User: Here are a target and a starting minibinder of 94 residues. The target is a methylated-DNA-(protein)-cysteine S-methyltransferase from Myxococcota, possibly only one domain of it.
Target sequence: MAEPAGWAQFYRVVKRIPRGRVATYGQVALAAGKPGAARQVGYAMAALRGTRHAVPWQRVLGARPRGRAGISLLDPMGAAVQRALLEAEGVGFDAQGRVELAEFGWRGPRGAAGRATPPPAPAAPSRSRSRTRGSSGRTRTSRRAPR
Starting binder sequence: NRKKKSKEALKFLEKKLSKKKKKGKLSKEKAELAIRNLEHLNEAFQSLEPENEEEEKRIFKPFIKAQLIIIGVALGKNSKEFKEAKKYLISLLQ

Backbone model:
């Protein structure tokens, strides 16, 4: 099936997000040369759920205040899948289910300044995974070792 | 091993969903959506190649948590079926 115009550009950008890193919809749109197309990136990621593909859609999240990112809860089952995939990659979530972009955010391919960041150290046991199954979705991984 | 536990959990949860659907207490659409997401989780877990048992344990817990969320949305968190499934899934983490 032919993709809507411009979605191939989004998929190419998303394929470059490394395991253990995340990007916001707006970051993907900007890197694809389509600033302002964040909503269209969201649609393109949603279209991949439940299909066979090599695009790591789970690594694309919504921007949240204070330099964080979050998973949309409009599809609670899909959100649960996305979180599990990210946690398996070592991405940590705080008590509100958000990801700290200073720790897990992808800078490239030409991130904010068009320059590579130093390779971060992998988060220590980023899951903080002795956690109970609290309804809040808390993760302990958070703190973080130096990168 | 935990890949076997994941396959067994999928079968157990599918049976719970099918039974509640047959009783008319769960729509076909909601049951199918839950099963599809549970199958996706199991496929993802089966595809991982953890370096050792400690890493496998670390990865397994978020998959169990996701199964709990999916089944809770499908069955209702206050339902008898969810409470039974929760007890089973938690036991897999021991």
């Amino acid at each position: 099936m032919a993709e809507p115009a411009g979605w191939a550009q989004f998929y190419r950008v998303v394929k470059r997000i490394p395991r253990g890193r995340v990007a916001t919809y707006g970051q993907v749109a900007l890197a694809a040369g389509k600033p302002g197309a964040a909503r269209q990136v969201g649609y393109a990621m949603a279209a991949l759920r439940g299909t066979r593909h090599a695009v790591p859609w789970q690594r694309v999240l919504g921007a949240r205040p204070r330099g964080r990112a979050g998973i949309s809860l409009l599809d609670p089952m899909g959100a649960a899948v996305q979180r599990a995939l990210l946690e398996a990659e070592g991405v940590g979530f705080d008590a509100q289910g958000r990801v700290e972009l200073a720790e897990f955010g992808w800078r490239g391919p030409r991130g904010a300044a068009g320059r590579a960041t130093p390779p971060p150290a992998p988060a220590a046991p980023s899951r903080s995974r002795s956690r109970t199954r609290g309804s809040s979705g808390r993760t302990r991984t958070s703190r973080r070792a130096p990168r | 091993n935990r890949k076997k536990k994941s396959k067994e959990a999928l079968k157990f949860l599918e049976k719970k969903l099918s039974k509640k659907k047959k009783k008319g207490k769960l729509s076909k659409e909601k049951a199918e959506l839950a099963i599809r997401n549970l199958e996706h989780l199991n496929e993802a877990f089966q595809s991982l190649e953890p370096e050792n048992e400690e890493e496998e344990k670390r990865i397994f817990k978020p998959f169990i948590k996701a199964q709990l969320i999916i089944i809770g949305v499908a069955l209702g968190k206050n339902s008898k079926e969810f409470k039974e499934a929760k007890k089973y899934l938690i036991s897999l983490l021991q």
Where on the target does this binder sit?

Model: Mostly on a greasy helical surface. The target's P76, M77, A80, V81, A84, E87 and A88 are the main residues touched. The binder covers them with two helices. From helix 2 come L33 and A34, which rest on M77, and N37, H40 and L41, which lie against V81. From helix 3, V73 and I70 reach M77, I69 and A66 sit on A80, P62 meets A84 and E87, and I59 and F63 lie against A88. Each effect discussed here comes from how a structure prediction model rates the interface, so poses and outcomes alike are computed, not measured.

User: Start with F63 on the binder's helix 3, next to the target's A88. Were the binder to carry F63L, how would it fare relative to the parent?

Model: Likely on par with it, so the parent stays as it is. F63 lies against A88, while L63 keeps no lasting contact with the target, and the binder settles in a slightly different position. Leucine is still greasy but smaller and not aromatic, which may be why it loses its hold on A88. In this background, the predicted cost of that loss is negligible.

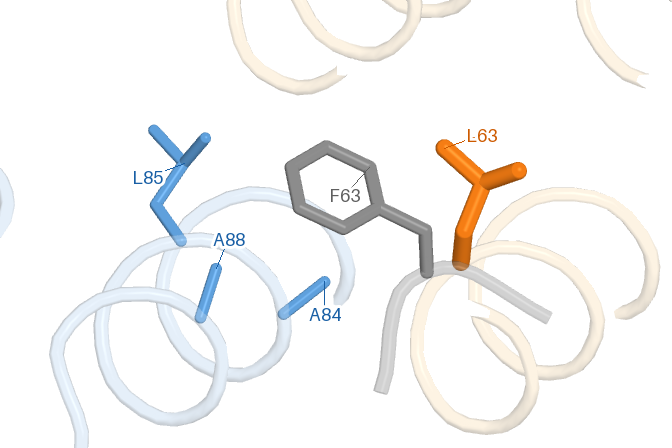
F63L, with the old side chain in gray, the new one in orange and the target's A84, L85 and A88 in blue. Throughout, dashed lines are the polar contacts of just the one model drawn; the text follows the consensus of the predictions, so the two can differ.

User: Two residues further along helix 3 is K65. If K65E were adopted, would it be worth keeping for binding purposes?

Model: No, predicted binding declines sharply with it, and the parent is kept. Neither K65 nor E65 has a lasting contact with the target, yet the whole binder is modelled in a different pose. The substitution reverses a charge, but the contacts don't show how that leads to the new arrangement.

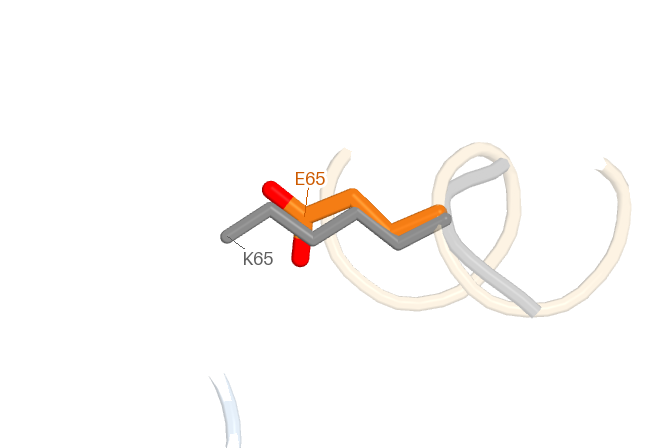
K65E, with the old binder laid onto the new pose and no target residue close enough to be drawn.

User: What about I70, which sits against the target's M77? Can I70F be regarded as beneficial for engagement of the target?

Model: No, it is predicted to be strongly detrimental, and the parent doesn't change. I70 is a branched, greasy side chain resting on M77. With F70, the model no longer settles on a binding arrangement that can be trusted, so there are no new contacts to read. Phenylalanine is just as greasy but bulkier and flat, so a plausible inference is that size or shape is the problem here, not polarity.

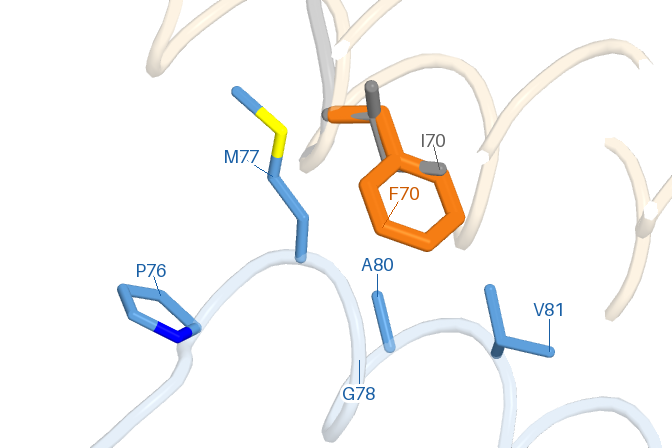
I70F, with the variant laid onto the earlier design's pose, near the target's P76, M77, G78, A80 and V81.

User: K61 is near the start of helix 3, without a lasting contact of its own. How would K61Y change the interaction with the target?

Model: It would weaken it, by prediction, and the parent carries on without it. Y61 makes no lasting contact either. The binder shifts, and its F63 picks up the target's L85, which would look like a gain if taken alone. The variant still ranks below the parent, and the contacts don't explain why.

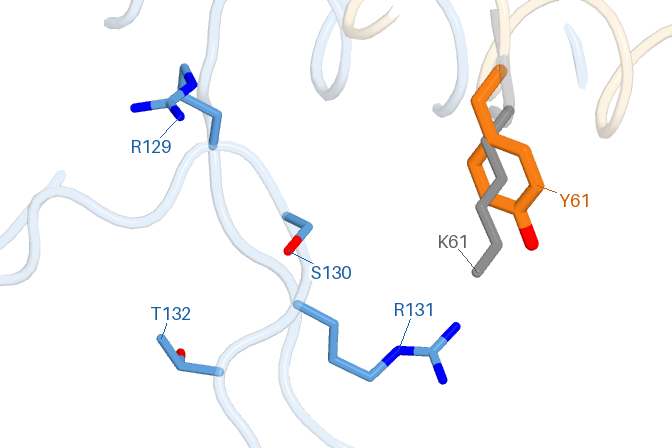
K61Y, with the target's R129, S130, R131 and T132 drawn.

User: Now I69, the helix 3 residue that sits on the target's A80. Is the I69M variant a weaker or stronger partner for the target?

Model: Much weaker, it appears from the prediction, so I69 remains. In the parent, isoleucine covers A80. With methionine there, the model gives no dependable placement of the binder. Both side chains are greasy, so loss of polarity or charge can't be the reason. Methionine is longer and more flexible, and it may suit the space over a small alanine less well.

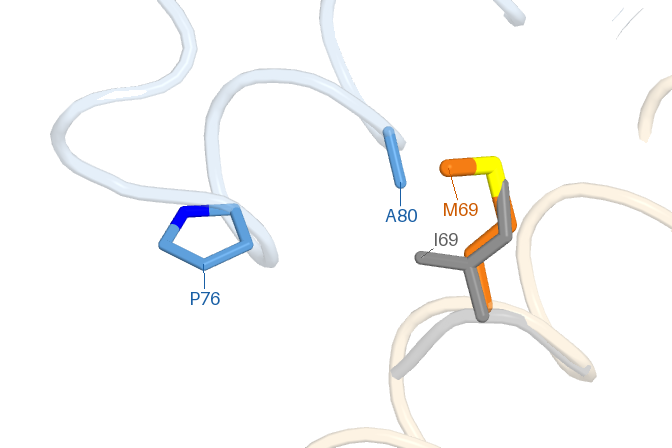
I69M, with the variant laid onto the earlier design's pose, near the target's P76 and A80.

User: R58 is at the edge of the interface, close to the target's E87. Does R58Q strengthen the binding of the binder to the target?

Model: No, predicted binding gets much weaker, and the parent keeps its arginine. R58 only grazes E87, A88 and G90, but Q58 has no lasting contact at all, and the binder shifts. Arginine is positively charged and E87 negatively charged, whereas glutamine is neutral and shorter. Losing that attraction is a reasonable inference for at least part of the drop.

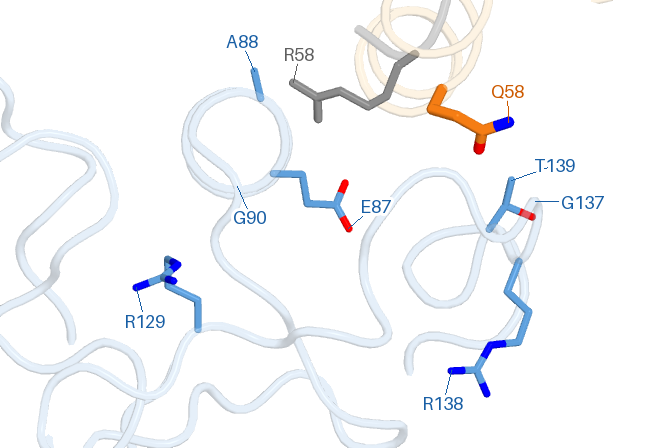
R58Q, with the target's E87, A88, G90, R129, G137, R138 and T139 drawn.

User: Q67 is on helix 3 too, but without a lasting contact. Were the binder to carry Q67D, how would it fare against the target relative to the parent?

Model: Likely better, so the variant with D67 becomes the new parent. The substitution swaps a neutral polar side chain for a shorter, negatively charged one. D67 doesn't touch the target in any lasting way, just as Q67 didn't, though the binder's position shifts. Any benefit must therefore be indirect, and the contacts don't identify its source.

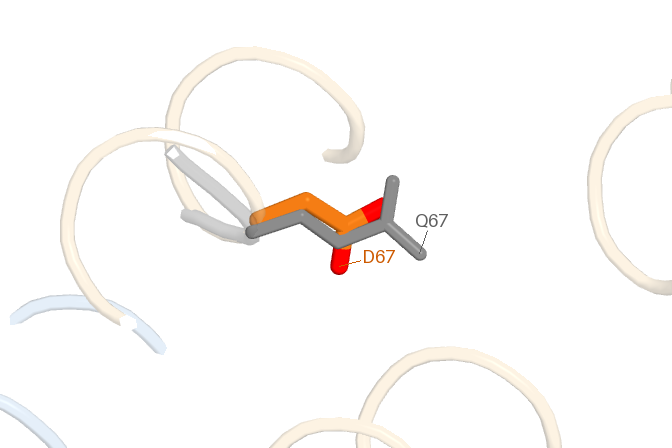
Q67D, with no target residue close enough to be drawn.

User: With D67 in the parent, go to helix 2. N37 now lies against the target's M77 and V81. If N37K were adopted, would it be worth keeping?

Model: Not especially; predicted binding barely changes, and the parent keeps N37. K37 holds on to M77 and V81 and adds a contact with G50. Lysine's long chain can plausibly reach further than asparagine while its greasy stretch still covers M77 and V81. The extra contact doesn't turn into a predicted gain.

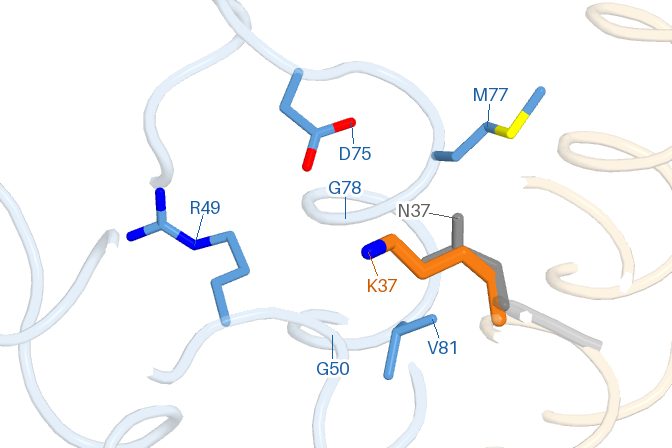
N37K, with the target's R49, G50, D75, M77, G78 and V81 drawn.

User: A74 is near the far end of the helix 3 contact surface, just brushing the target's M77. Can A74Y be regarded as beneficial for engagement of the target?

Model: No, the prediction has it as strongly detrimental, and A74 stays in the parent. Alanine is tiny and makes only a light touch on M77. With tyrosine, the model can't place the binder with any confidence. Tyrosine is far larger, so crowding is a likely explanation, though without a trusted pose it can't be seen directly.

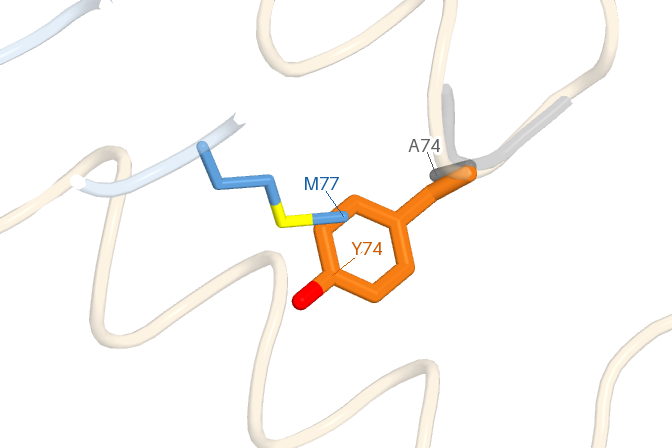
A74Y, with the variant laid onto the earlier design's pose, near the target's M77.

User: L33 on helix 2 also rests on M77. How would L33A change the interaction with the target?

Model: It likely wouldn't change it, according to the prediction, and the parent still has leucine. L33 lies firmly against M77, and A33, with its much shorter side chain, only skims it. M77 is also covered by other greasy binder residues, such as A34 and I70, which may be why trimming this one costs so little.

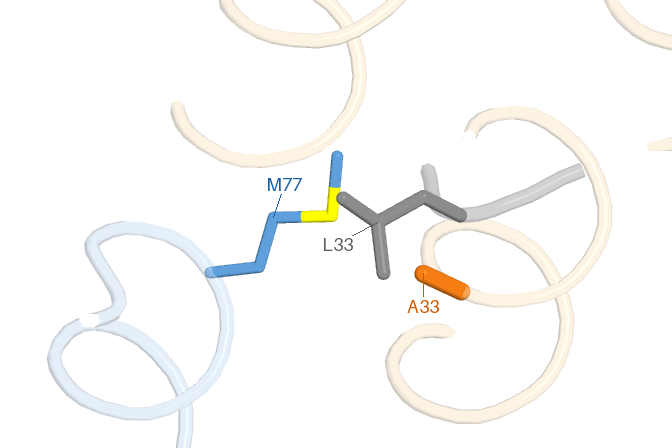
L33A, with the target's M77 drawn.

User: H40, also on helix 2, sits against the target's W57 and V81. Is the H40E variant a weaker or stronger partner for the target?

Model: Stronger, it appears from the prediction, and it becomes the parent, now carrying both Q67D and H40E. E40 keeps the contact with V81, gives up W57, and gains R49, with which it forms a salt bridge. Glutamate is negative and arginine positive, so the likely reason is that this charge attraction outweighs the lost contact with the tryptophan.

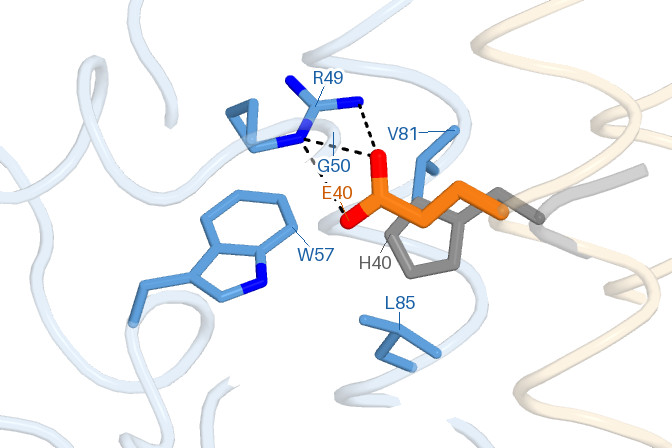
H40E, with the target's R49, G50, W57, V81 and L85 drawn.

User: Back to A74 in this new parent, with a greasy replacement this time. Does A74L strengthen the binding of the binder to the target?

Model: No, binding is predicted to get weaker, and the parent keeps its alanine. L74 does what one might hope for locally: it rests properly on M77, where A74 only brushed it. Elsewhere, though, the binder's F63 loses its contact with the target's A84. One inference is that the bulkier side chain gains its own contact at the expense of the fit further along the helix.

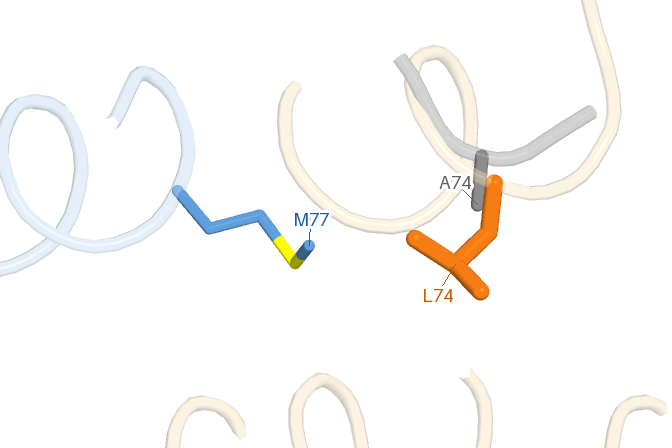
A74L, with the target's M77 drawn.

User: In the current parent, F63 touches A84, L85 and A88 on the target. Were the binder to carry F63W, how would it fare relative to the parent?

Model: Likely worse, so F63 stays. W63 gives up all three of those contacts and lies on M77 instead, with the binder in a different overall pose. Tryptophan is still aromatic and greasy, but larger, and it may simply be too big for the place phenylalanine occupies.

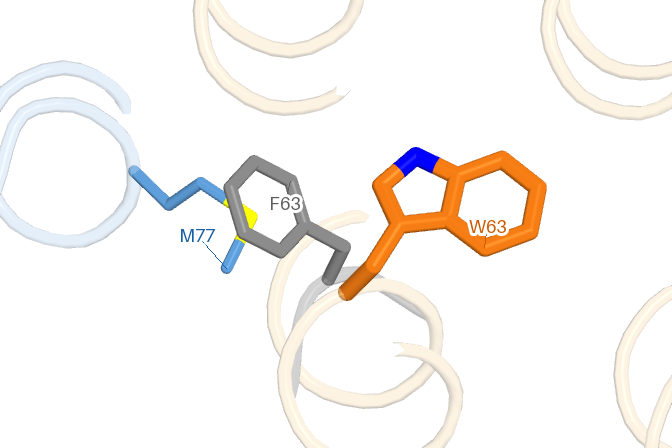
F63W, with the old binder laid onto the new pose and the target's M77 drawn.

User: F63L was level with the starting design. If it were adopted in this parent, would it be worth keeping for binding purposes?

Model: No, here predicted binding declines sharply with it, and the parent is unchanged. The background matters: F63 touched only A88 at the start, but now it touches A84, L85 and A88, so there is more to lose. With L63, the model no longer finds a pose it can stand behind. That fits the idea that leucine fills the space less well, but it remains an inference.

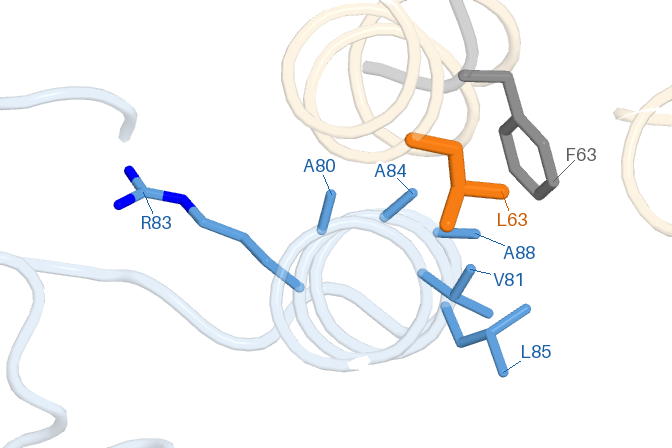
F63L in the newer parent, with the variant laid onto the earlier design's pose, near the target's A80, V81, R83, A84, L85 and A88.

User: A74Y was tested before H40E came in. Can it be regarded as beneficial now that E40 is present?

Model: No, it is again predicted to be strongly detrimental, and the parent stays put. This time there is a pose to inspect. Y74 finds no lasting contact, the binder shifts, and helix 2 suffers: L33 and A34 both come off M77, and N37 loses its hydrogen bond to the target's R49. A large side chain at 74 plausibly pushes the helices out of place.

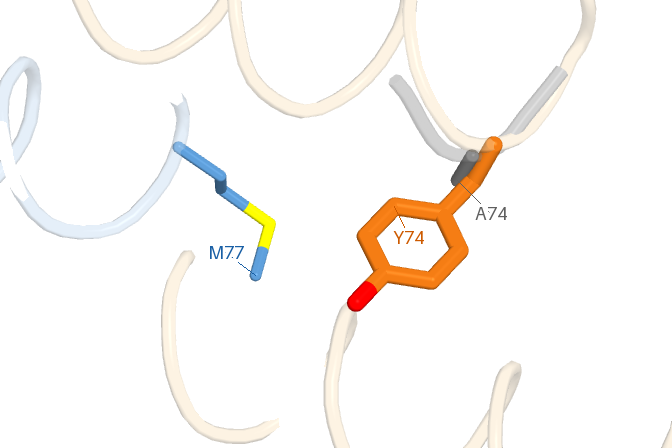
A74Y in the newer parent, with the old binder laid onto the new pose and the target's M77 drawn.

User: And methionine at 63? How would F63M change the interaction with the target?

Model: It likely wouldn't change it, so the parent keeps phenylalanine. M63 stays near A84, L85 and A88 but only lightly touches them. Methionine is long, flexible and greasy, which may let it stand in for the aromatic ring. The result also shows that fewer firm contacts at 63 don't always mean a lower predicted rank.

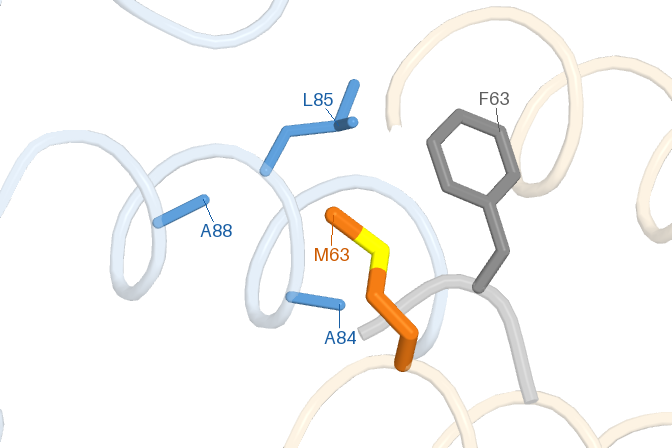
F63M, with the target's A84, L85 and A88 drawn.

User: A66 sits on the target's A80, in the middle of helix 3. Is the A66M variant a weaker or stronger partner?

Model: Much weaker, by prediction, and A66 is retained. Here two small alanines, one from each protein, lie against each other. Put methionine on the binder's side and no reliable pose comes out. The likely reason is size, since both residues are nonpolar and methionine needs far more room.

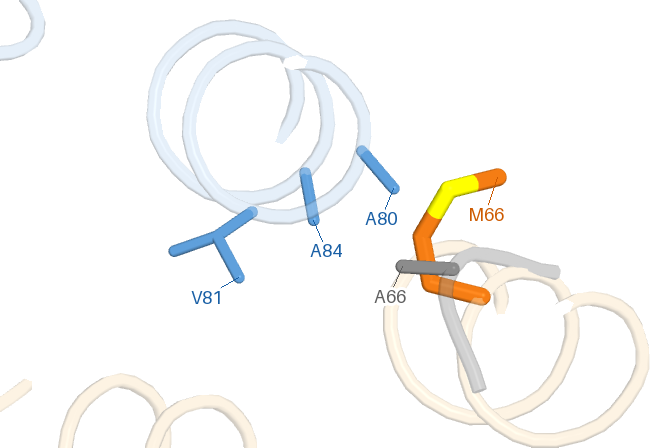
A66M, with the target's A80, V81 and A84 drawn.

User: Finally, reverse the charge at position 40. Does E40K strengthen the binding of the binder to the target?

Model: No, predicted binding gets much weaker, and E40 holds its place. The salt bridge with R49 is gone, as is the contact with V81; K40 merely grazes R49 and G50. N37 loses its hydrogen bond to R49, and F63 loses A84. The binder's E43 does form a salt bridge with the target's R52, but that doesn't rescue the variant. Two positive charges facing each other, lysine and R49, is the simplest inference.

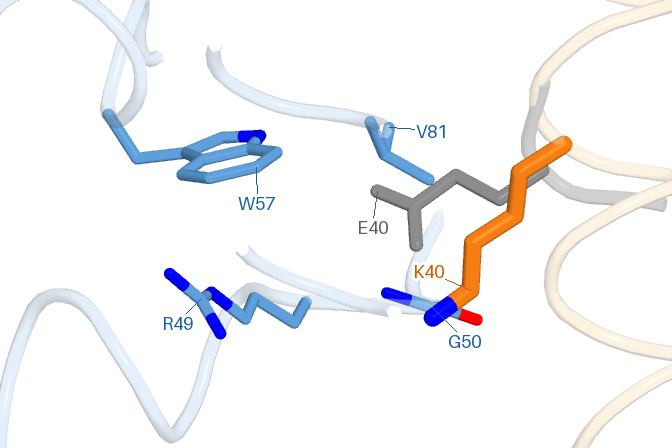
E40K, with the target's R49, G50, W57 and V81 drawn.

User: So which design comes out on top, and what does it look like?

Model: The best is the starting binder with two substitutions, Q67D and H40E, and it is predicted to bind better than the start.
Final binder sequence: NRKKKSKEALKFLEKKLSKKKKKGKLSKEKAELAIRNLEELNEAFQSLEPENEEEEKRIFKPFIKADLIIIGVALGKNSKEFKEAKKYLISLLQ
Its modelled interface is a confident one. L33, A34, I70 and V73 cover the target's M77, and L41 lies on V81. N37 touches both of those and hydrogen-bonds to R49, which E40 holds by a salt bridge. A66 and I69 sit on A80, F63 spans A84, L85 and A88, and I59 also meets A88. P62 rests on E87, and the side chain of R58 hydrogen-bonds to the backbone of E87.

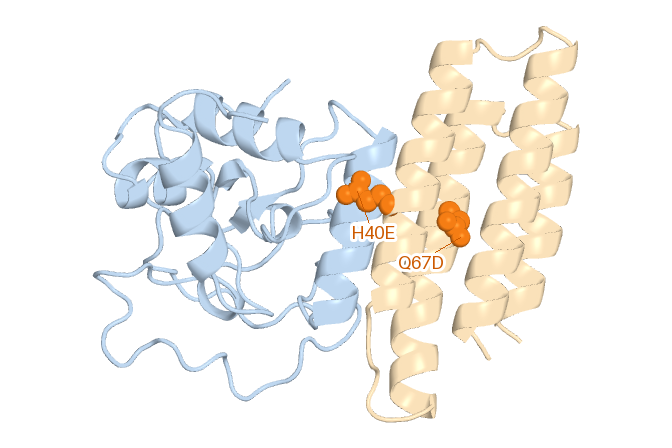
The whole final complex, with the target in pale blue, the binder in pale orange and the side chains that differ from the start, D67 and E40, as orange spheres.

User: What, then, does this target want from a binder?

Model: The predictions favor a closely fitted greasy surface with well-placed charges at its rim. On helix 3, they favor isoleucine at 69 and 70, over the target's A80 and M77; methionine at 69 and phenylalanine at 70 both cost a great deal, despite being greasy. They favor alanine at 66 and 74. Methionine at 66 is costly, and so are leucine and tyrosine at 74, even though leucine gains a contact with M77.

Position 63 suits phenylalanine, with methionine about as good. Tryptophan is worse, and leucine depends on the background: level in the starting design, far worse in the later one. On helix 2, positions 33 and 37 are more forgiving, since L33A and N37K each leave the prediction about where it was.

For charge, the clearest lesson is at 40. Facing the target's R49, glutamate is favored over both histidine and lysine. Arginine at 58, near E87, is favored over glutamine. Away from direct contact, aspartate at 67 helps, while K65E and K61Y hurt, for reasons the contacts don't reveal. What to avoid, then, is added bulk where the helices meet the target closely, positive charge opposite R49, and the assumption that a new contact, or a residue with no contact, can be judged in isolation.